Swapping residues in a nanobody against a TonB family protein

The target was a TonB family protein from Alteromonadales: MKHLALILLGFALVGCKSTPEKFLSTSAVKIEQAELSKYWLQKDDEFSFEISTRKTPTKNGTVFLNYLIDSNGEIFDAKIMNSTPNHSWDKFALKALENTKYINAESNPNKTPVIVTTKIDFEAK

The starting nanobody, numbered sequentially rather than by an antibody scheme, was: QVQLVESGGGLVQAEGSLRLSCLVSGDFFGPLYMGWYRQAPGKQREFVARIGILGGLTYADSVRGRFTISKDNSKKTLYLQMGSLQPEDTAVYYCRLTASRVYWGQGTQVTVSS

Predicted complex (target, then binder):
């Protein structure tokens, strides 16, 4: 009998603090944004853009986000690669990332994890 | 004033194709977070396809594999390439922009004859 996962998960008393774990069915593949839909489609179609903050950007902006989509369609290792002007849109871009979930495309039956940089353009008019 | 203007609808035979366009004009605050919805006679408006803020695509089950959504941010234009059209795709198709407010277009009629 393999050791009981329950015994090792008994140490999950320490792990009662939920931390999502990355799952990679294979090595992640770097892709261009145009290829994303061949691998992963967005699962959740309910996203609202909220402007509840007191500080809102006054100029149009662009944010480039790099992140991993794992084999479960969960996002990890997000970072801002470039953000103009002066990182003013970063909070909105990161919030959008937090609310995004993916499902594998039919062309990706093996649930290949991917690393992608996406561009978000914002209007402030 | 924000306006969303759909075009490209019309009458097409089953198994045919159409390409819808939606042009955004005017000033708004937020991203070009856009999608397509449709409403058949006597039915509620239903989701068709959306491009998320990160560029992720979402499709209704009924259109997945047949429809392709895309956009051109420089032209503020959203597209829907519709292939393998069936009579049940007959509806008024609406463009939606979700920014600081939700904006809808007036719709374009798509009619698929058997």
């Amino acid at each position: 009998m393999k050791h009981l996962a329950l015994i090792l998960l008994g140490f999950a008393l320490v792990g009662c603090k939920s931390t999502p774990e990355k799952f990679l069915s294979t090595s992640a593949v770097k892709i261009e944004q145009a290829e994303l839909s061949k691998y992963w489609l967005q699962k959740d179609d309910e996203f609202s853009f909220e402007i509840s903050t007191r500080k809102t950007p006054t100029k149009n902006g662009t944010v480039f986000l790099n992140y991993l989509i794992d084999s479960n369609g969960e996002i990890f290792d997000a970072k801002i690669m470039n953000s103009t002007p002066n990182h003013s849109w970063d909070k909105f871009a990161l919030k959008a990332l937090e609310n995004t979930k993916y499902i594998n495309a039919e062309s990706n039956p093996n649930k290949t994890p991917v690393i992608v940089t996406t561009k978000i353009d914002f209007e402030a008019k | 004033q924000v306006q969303l203007v759909e075009s490209g609808g019309g009458l097409v035979q089953a198994e045919g194709s159409l390409r819808l366009s939606c042009l955004v004009s005017g000033d708004f605050f937020g991203p070009l977070y856009m999608g397509w919805y449709r409403q058949a006679p006597g039915k509620q408006r239903e989701f068709v396809a959306r491009i998320g803020i990160l560029g992720g695509l979402t499709y209704a089950d009924s259109v997945r594999g047949r429809f392709t959504i895309s956009k051109d941010n420089s032209k503020k234009t959203l597209y829907l390439q519709m292939g393998s059209l069936q009579p049940e795709d007959t509806a008024v198709y609406y463009c939606r922009l979700t920014a600081s407010r939700v904006y809808w277009g007036q719709g374009t009629q798509v009619t698929v004859s058997s």

All structures and binding changes were predicted by computation, and none was confirmed by measurement.

1. Variant p.Leu32Asn was predicted to be strongly affinity-lowering. The binder's Leu32, in CDR1, had only grazed target Asp121, yet with asparagine there the binder could not be placed reliably. So slight a contact did not explain the result, though the leucine may have helped shape its loop. The starting design remained the parent sequence.

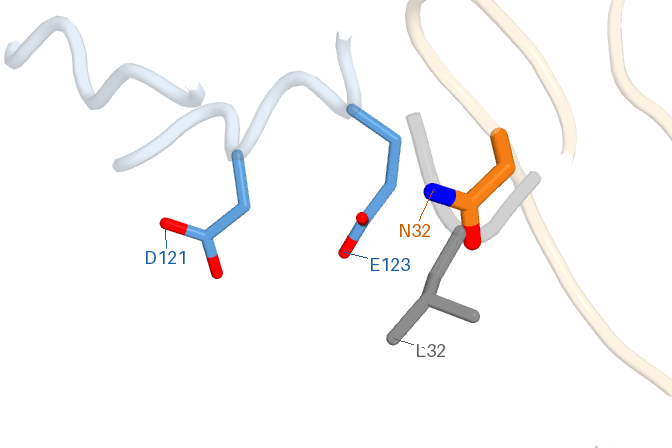
The p.Leu32Asn swap near target Asp121 and Glu123, with the old side chain gray, the new one orange and target residues blue. Only one of the repeated predictions is pictured each time, with dashes for its possible hydrogen bonds; the discussion ignores those that don't recur across predictions.

2. The binder was altered by p.Phe28Tyr and p.Tyr33Phe in CDR1 and p.Leu54Phe and p.Thr58Leu in CDR2. Its predicted grip stayed about the same. The binder's Tyr28 still lay against target Glu123, while its Phe33 gave up a hydrogen bond to the target's Phe47 backbone and reached Gln42 and Asp44. Its Phe54 added contacts with target Gln33 and Thr118, and its Leu58 rested on target Leu41 without threonine's hydrogen bond to Gln42. Binder Arg50 lost a salt bridge to target Asp45. Gains and losses may have cancelled, and no swap was kept.

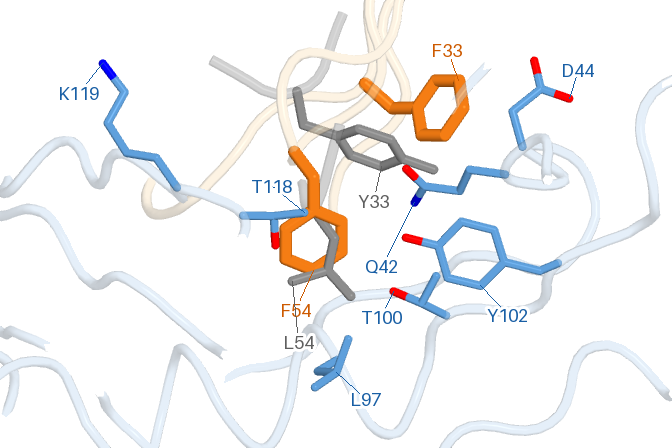
The p.Leu54Phe and p.Tyr33Phe swaps with target Gln42, Asp44, Leu97, Thr100 and Thr118.

3. The variant combining p.Tyr33Phe, p.Leu54Phe, p.Leu57Ile and p.Ala99Ser was a better predicted binder than the parent sequence. Binder Phe54 kept leucine's contacts with target Leu97, Thr100 and Ile120, added Leu65 and Thr118, and hydrogen-bonded through its backbone to Gln33. A larger ring plausibly suited this mostly nonpolar patch. Binder Phe33 lay against target Gln42 and Phe47. The binder's Ile57 lost a backbone hydrogen bond to target Gln42, and its Ser99, in CDR3, only brushed target Phe49. No single swap could be credited, and all four entered the parent sequence.

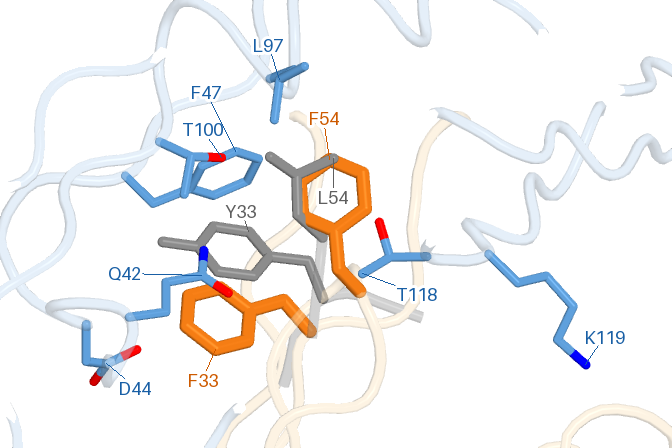
The p.Leu54Phe and p.Tyr33Phe swaps with target Gln42, Phe47, Leu97, Thr100 and Thr118.

4. The bottom line on p.Gly30Ser, p.Leu32Phe, p.Arg50Asp and p.Ser100Asp together was much poorer predicted binding. The binder's Gly30 had paired backbone to backbone with target Glu123, whereas serine bonded to the Asp121 backbone instead. Binder Phe32 found no lasting contact, and binder Asp100 lost serine's packing on target Ile51. In CDR2, Arg50 had rested against target Asp44, so aspartate there brought two negative charges together, probably a repulsive pairing. Blame could not be apportioned, and the set was dropped.

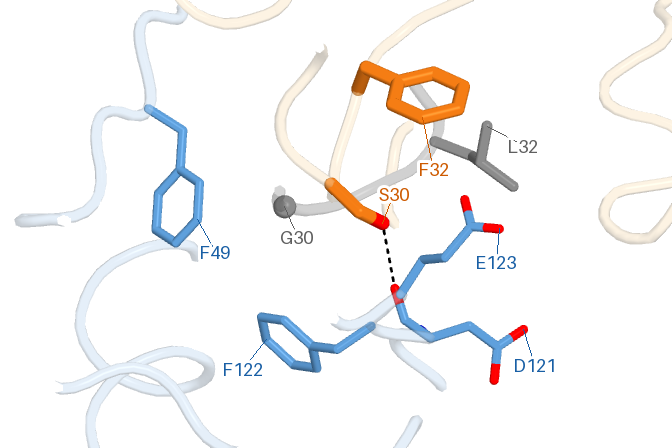
The p.Gly30Ser and p.Leu32Phe swaps with target Phe49, Asp121, Phe122 and Glu123.

5. On its own, p.Gly30Arg was predicted to disfavor complex formation strongly. The arginine made a salt bridge with target Glu123, but glycine's backbone hydrogen bond to that residue disappeared, as did contacts made by binder Phe28 and Phe29. An attractive charge pair apparently could not replace the close backbone approach that glycine allowed. Glycine was retained.

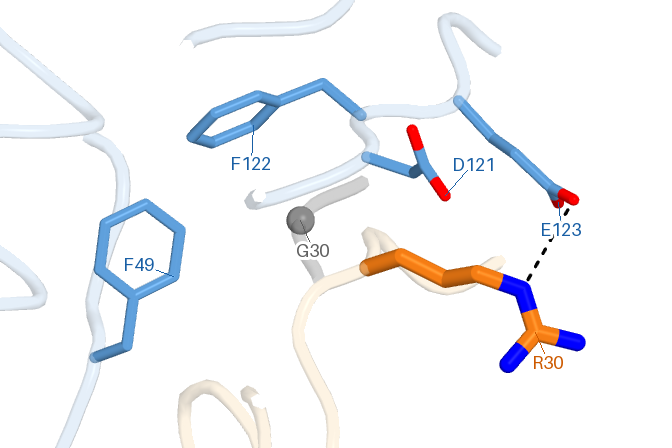
The p.Gly30Arg swap with target Phe49, Asp121, Phe122 and Glu123.

6. Carrying p.Pro31Ala, the binder was expected to attach less firmly. This CDR1 proline had nestled among target Phe47, Phe49, Ile120 and Phe122, while alanine held no steady contact. The backbone bond between binder Gly30 and target Glu123 also went, despite some new contacts nearby. Proline's rigid, nonpolar ring probably both filled the hydrophobic site and positioned its neighbor, and it stayed.

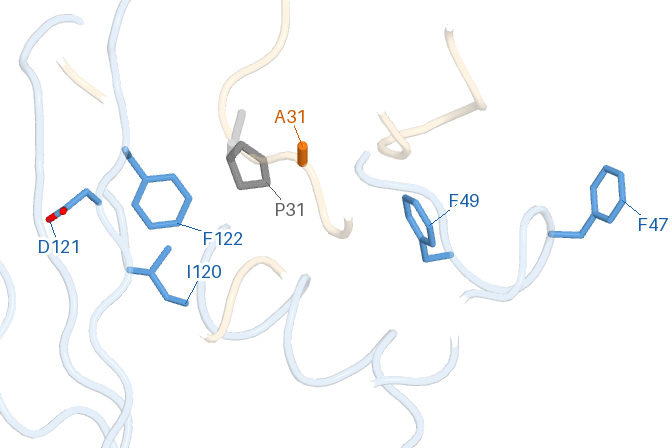
The p.Pro31Ala swap with target Phe47, Phe49, Ile120 and Phe122.

7. Variant p.Ser100His was predicted to be roughly affinity-preserving. Histidine at this CDR3 position leaned on target Ile51 just as serine had, and binder Ser99 gained a backbone hydrogen bond with target Phe49. The extra bulk seemed tolerated but found no new partner, and the parent sequence was unchanged.

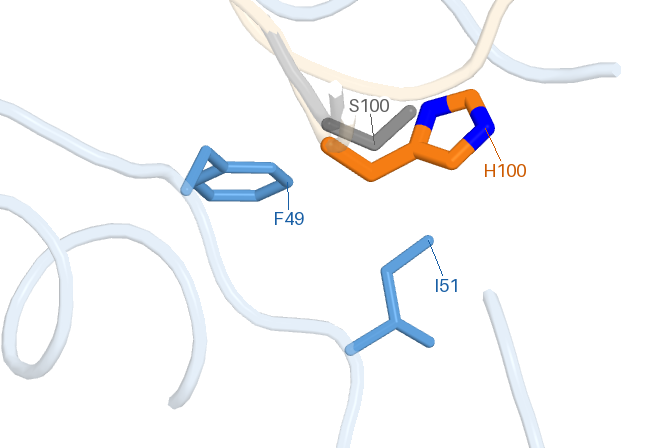
The p.Ser100His swap with target Phe49 and Ile51.

8. The binder was altered by p.Gly30Phe. Its modelled grip was thereby loosened. The ring reached target Ile51, Phe92 and Phe122, but the binder shifted, the backbone bond to target Glu123 was lost, and binder Phe29 left several of its partners. As with serine and arginine, adding a side chain appeared incompatible with that backbone pairing. The swap was discarded.

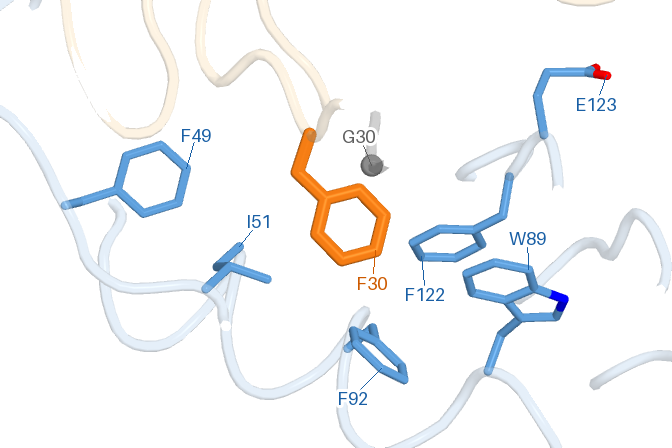
The p.Gly30Phe swap with target Phe49, Ile51, Phe92, Phe122 and Glu123.

9. The p.Ile53Tyr variant was a worse predicted binder than the parent sequence. Like isoleucine, tyrosine at this CDR2 position packed against target Phe47, Ala96 and Ile120. It gained a hydrogen bond to the target's Ala96 backbone, but the bond from its own backbone to target Gln42 was gone. The compact, wholly nonpolar isoleucine may have fitted this site better, and it was kept.

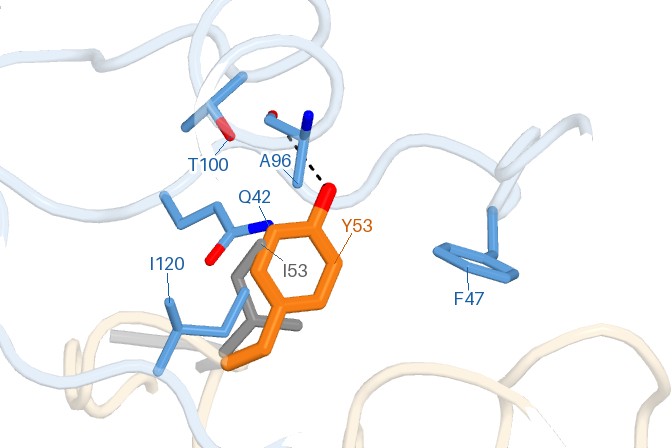
The p.Ile53Tyr swap with target Gln42, Phe47, Ala96 and Ile120.

10. For p.Gly30Asn, p.Phe54Thr, p.Ile57Ser and p.Ser100Trp combined, the bottom line was far poorer computed binding. The binder adopted a different pose, with its Asn30 bonded to target Asp121 rather than Glu123. Its Thr54 left the patch around target Leu97 and Ile120 for Leu36, Gln42 and Tyr102, and its Ser57 had no stable partner. Binder Trp100 settled against target Phe49, Trp89 and Phe92, but this new aromatic packing seemingly could not offset the lost anchors. None of the swaps was adopted.

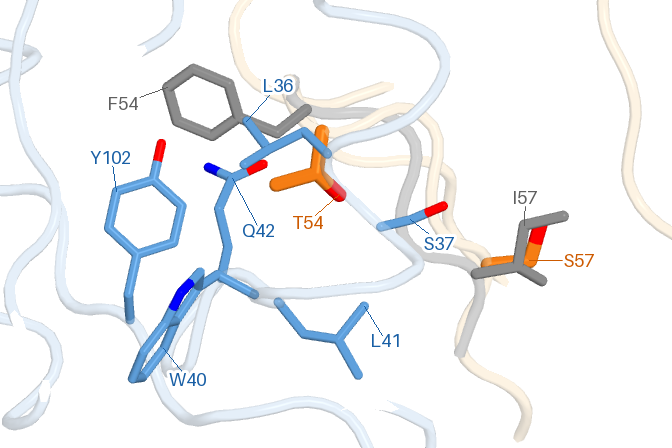
The p.Phe54Thr and p.Ile57Ser swaps, with the old binder laid onto the new pose near target Leu36, Ser37, Gln42 and Tyr102.

11. Taken alone, p.Phe28Tyr was predicted to disfavor complex formation. Either ring lay against target Glu123, but the tyrosine variant lacked the backbone hydrogen bond from this position to target Lys125, and the added hydroxyl found no partner on the target. The same swap may therefore have masked a gain in variant 2, although the background differed. Phenylalanine stayed.

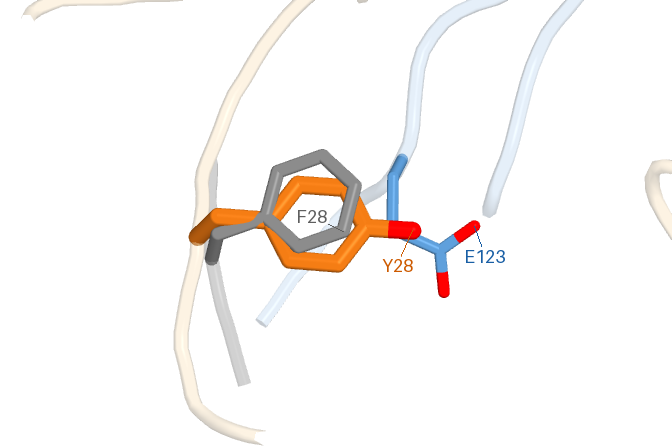
The p.Phe28Tyr swap beside target Glu123.

12. Carrying p.Phe29Ala, the binder was expected to attach more firmly. This CDR1 phenylalanine had touched a broad surface including target Phe49, Ile51, Trp89 and Phe92, whereas alanine met only Lys125. Binder Ser99 gained a backbone hydrogen bond with target Phe49, and framework Lys76 exchanged its salt bridge to target Glu123 for packing there and a bond to the Ala124 backbone. The contacts did not fully explain the gain, but removing the ring may have let the binder settle more comfortably. This variant became the parent sequence.

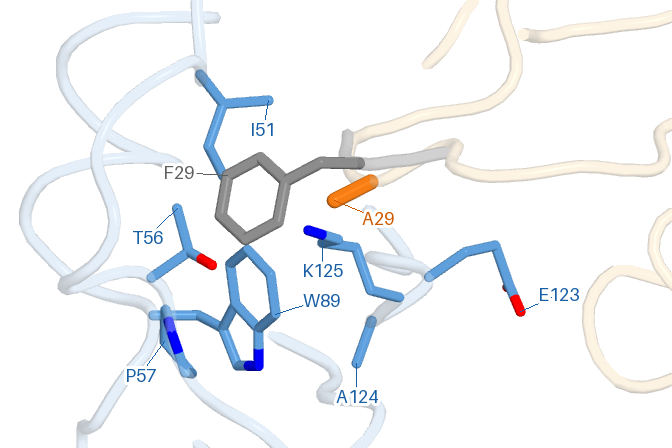
The p.Phe29Ala swap with target Ile51, Thr56, Pro57, Trp89, Ala124 and Lys125.

13. Variant p.Ile53Lys was predicted to be sharply affinity-lowering. Isoleucine had sat against target Phe47, Ala96 and Ile120, and with lysine no trustworthy pose emerged. Burying a charge among nonpolar residues is costly, which plausibly made lysine an even poorer fit than tyrosine. The swap was rejected.

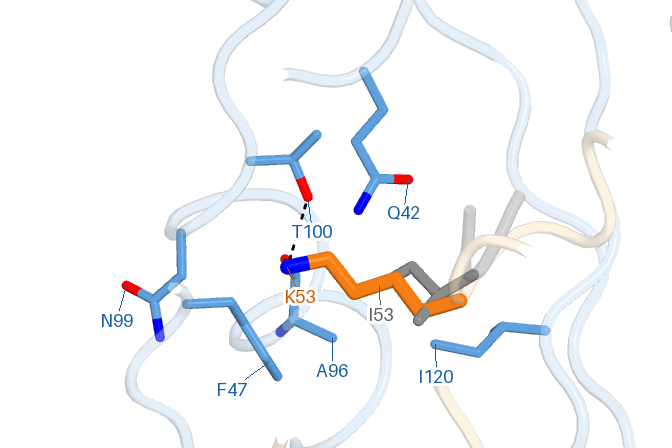
The p.Ile53Lys swap with target Gln42, Phe47, Ala96 and Ile120.

14. The binder was altered by p.Pro31Lys, p.Phe54Tyr, p.Gly55Thr and p.Ser99Tyr. Its predicted grip was greatly loosened, and its placement became uncertain. In the parent sequence, Pro31 and Phe54 had covered hydrophobic target surfaces, Gly55 had skimmed target Gln33, and Ser99 had hydrogen-bonded to the target's Phe49 backbone. Replacing the proline was a reasonable suspect, given variant 6, but none of these swaps was tested alone. All were dropped.

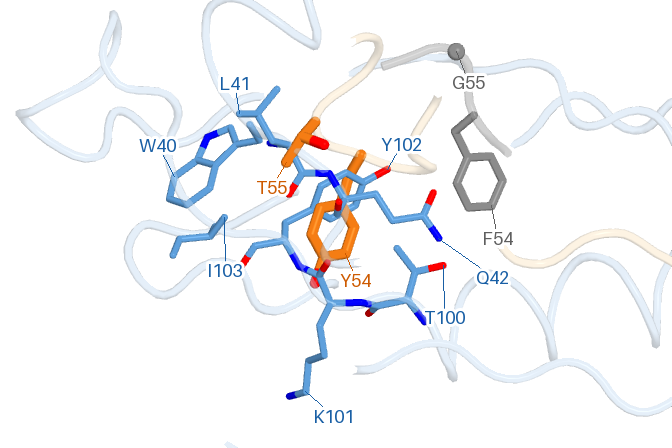
The p.Phe54Tyr and p.Gly55Thr swaps, with the variant laid onto the earlier design's pose near target Leu41, Gln42, Thr100 and Tyr102.

15. Tried again in the current background, p.Leu32Asn gave a far worse predicted binder than the parent sequence. Leucine now packed against target Glu123, while asparagine made only glancing contact with it and Asp121. Binder Lys76 and Ser99 also lost the backbone-directed hydrogen bonds gained in variant 12. These wider changes again suggested a role for leucine in holding the binder's shape, and it was retained.

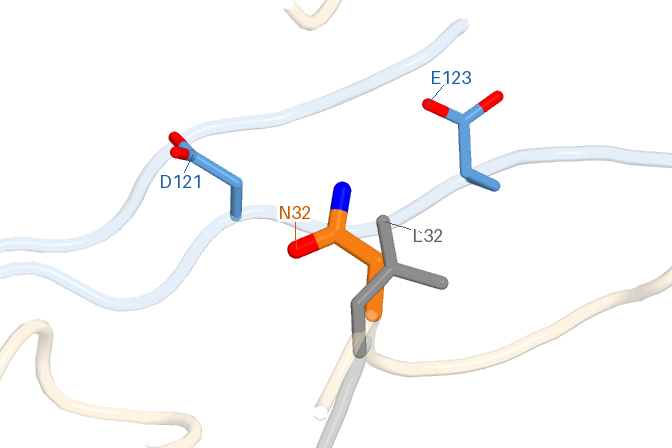
The p.Leu32Asn swap beside target Asp121 and Glu123.

16. The bottom line on p.Thr58Glu was improved predicted binding. Glutamate at this CDR2 position preserved threonine's contact with target Leu41 and added a salt bridge to Lys43. Binder Arg96 also engaged target Asp44, and binder Phe54 reached target Ala96. Unlike the leucine in variant 2, glutamate could complement the nearby positive charge, which probably helped. The swap was carried forward.

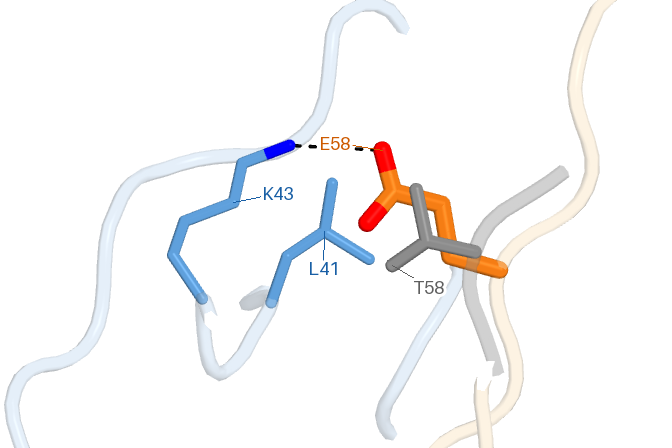
The p.Thr58Glu swap with target Leu41 and Lys43.

Variant 16 was the best design overall, with a confidently modelled interface and far better predicted binding than the start. It carried p.Phe29Ala, p.Tyr33Phe, p.Leu54Phe, p.Leu57Ile, p.Thr58Glu and p.Ala99Ser: QVQLVESGGGLVQAEGSLRLSCLVSGDFAGPLFMGWYRQAPGKQREFVARIGIFGGIEYADSVRGRFTISKDNSKKTLYLQMGSLQPEDTAVYYCRLTSSRVYWGQGTQVTVSS

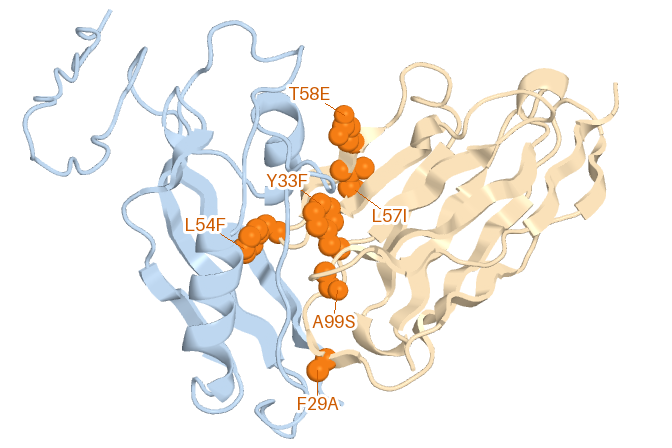
The whole final complex, with the target pale blue, the binder pale orange and side chains that differ from the start as orange spheres.

The predictions favored a hydrophobic core of binder Pro31, Ile53 and Phe54 against the target surface formed by Phe47, Phe49, Leu97, Ile120 and Phe122, with binder Phe33 also covering Phe47. The two phenylalanines on the binder were supported only as part of a combined change. In CDR1, the models preferred a small alanine at 29, phenylalanine over tyrosine at 28, leucine at 32, and glycine at 30 for backbone pairing with target Glu123. In CDR3, the binder's serines at 99 and 100 paired with the target's Phe49 backbone. Around this core, complementary charges were favored: binder Glu58 with target Lys43, binder Arg50 and Arg96 with target Asp44, and binder Asp27 with target Lys125.

The predictions argued against any of the side chains tried at binder position 30, losing the proline at 31, asparagine at 32, and a charged or bulky polar residue at 53. A negative charge facing target Asp44 was also suspect. Throughout, an added contact was no guarantee of better predicted binding, especially when it came at the cost of a backbone hydrogen bond.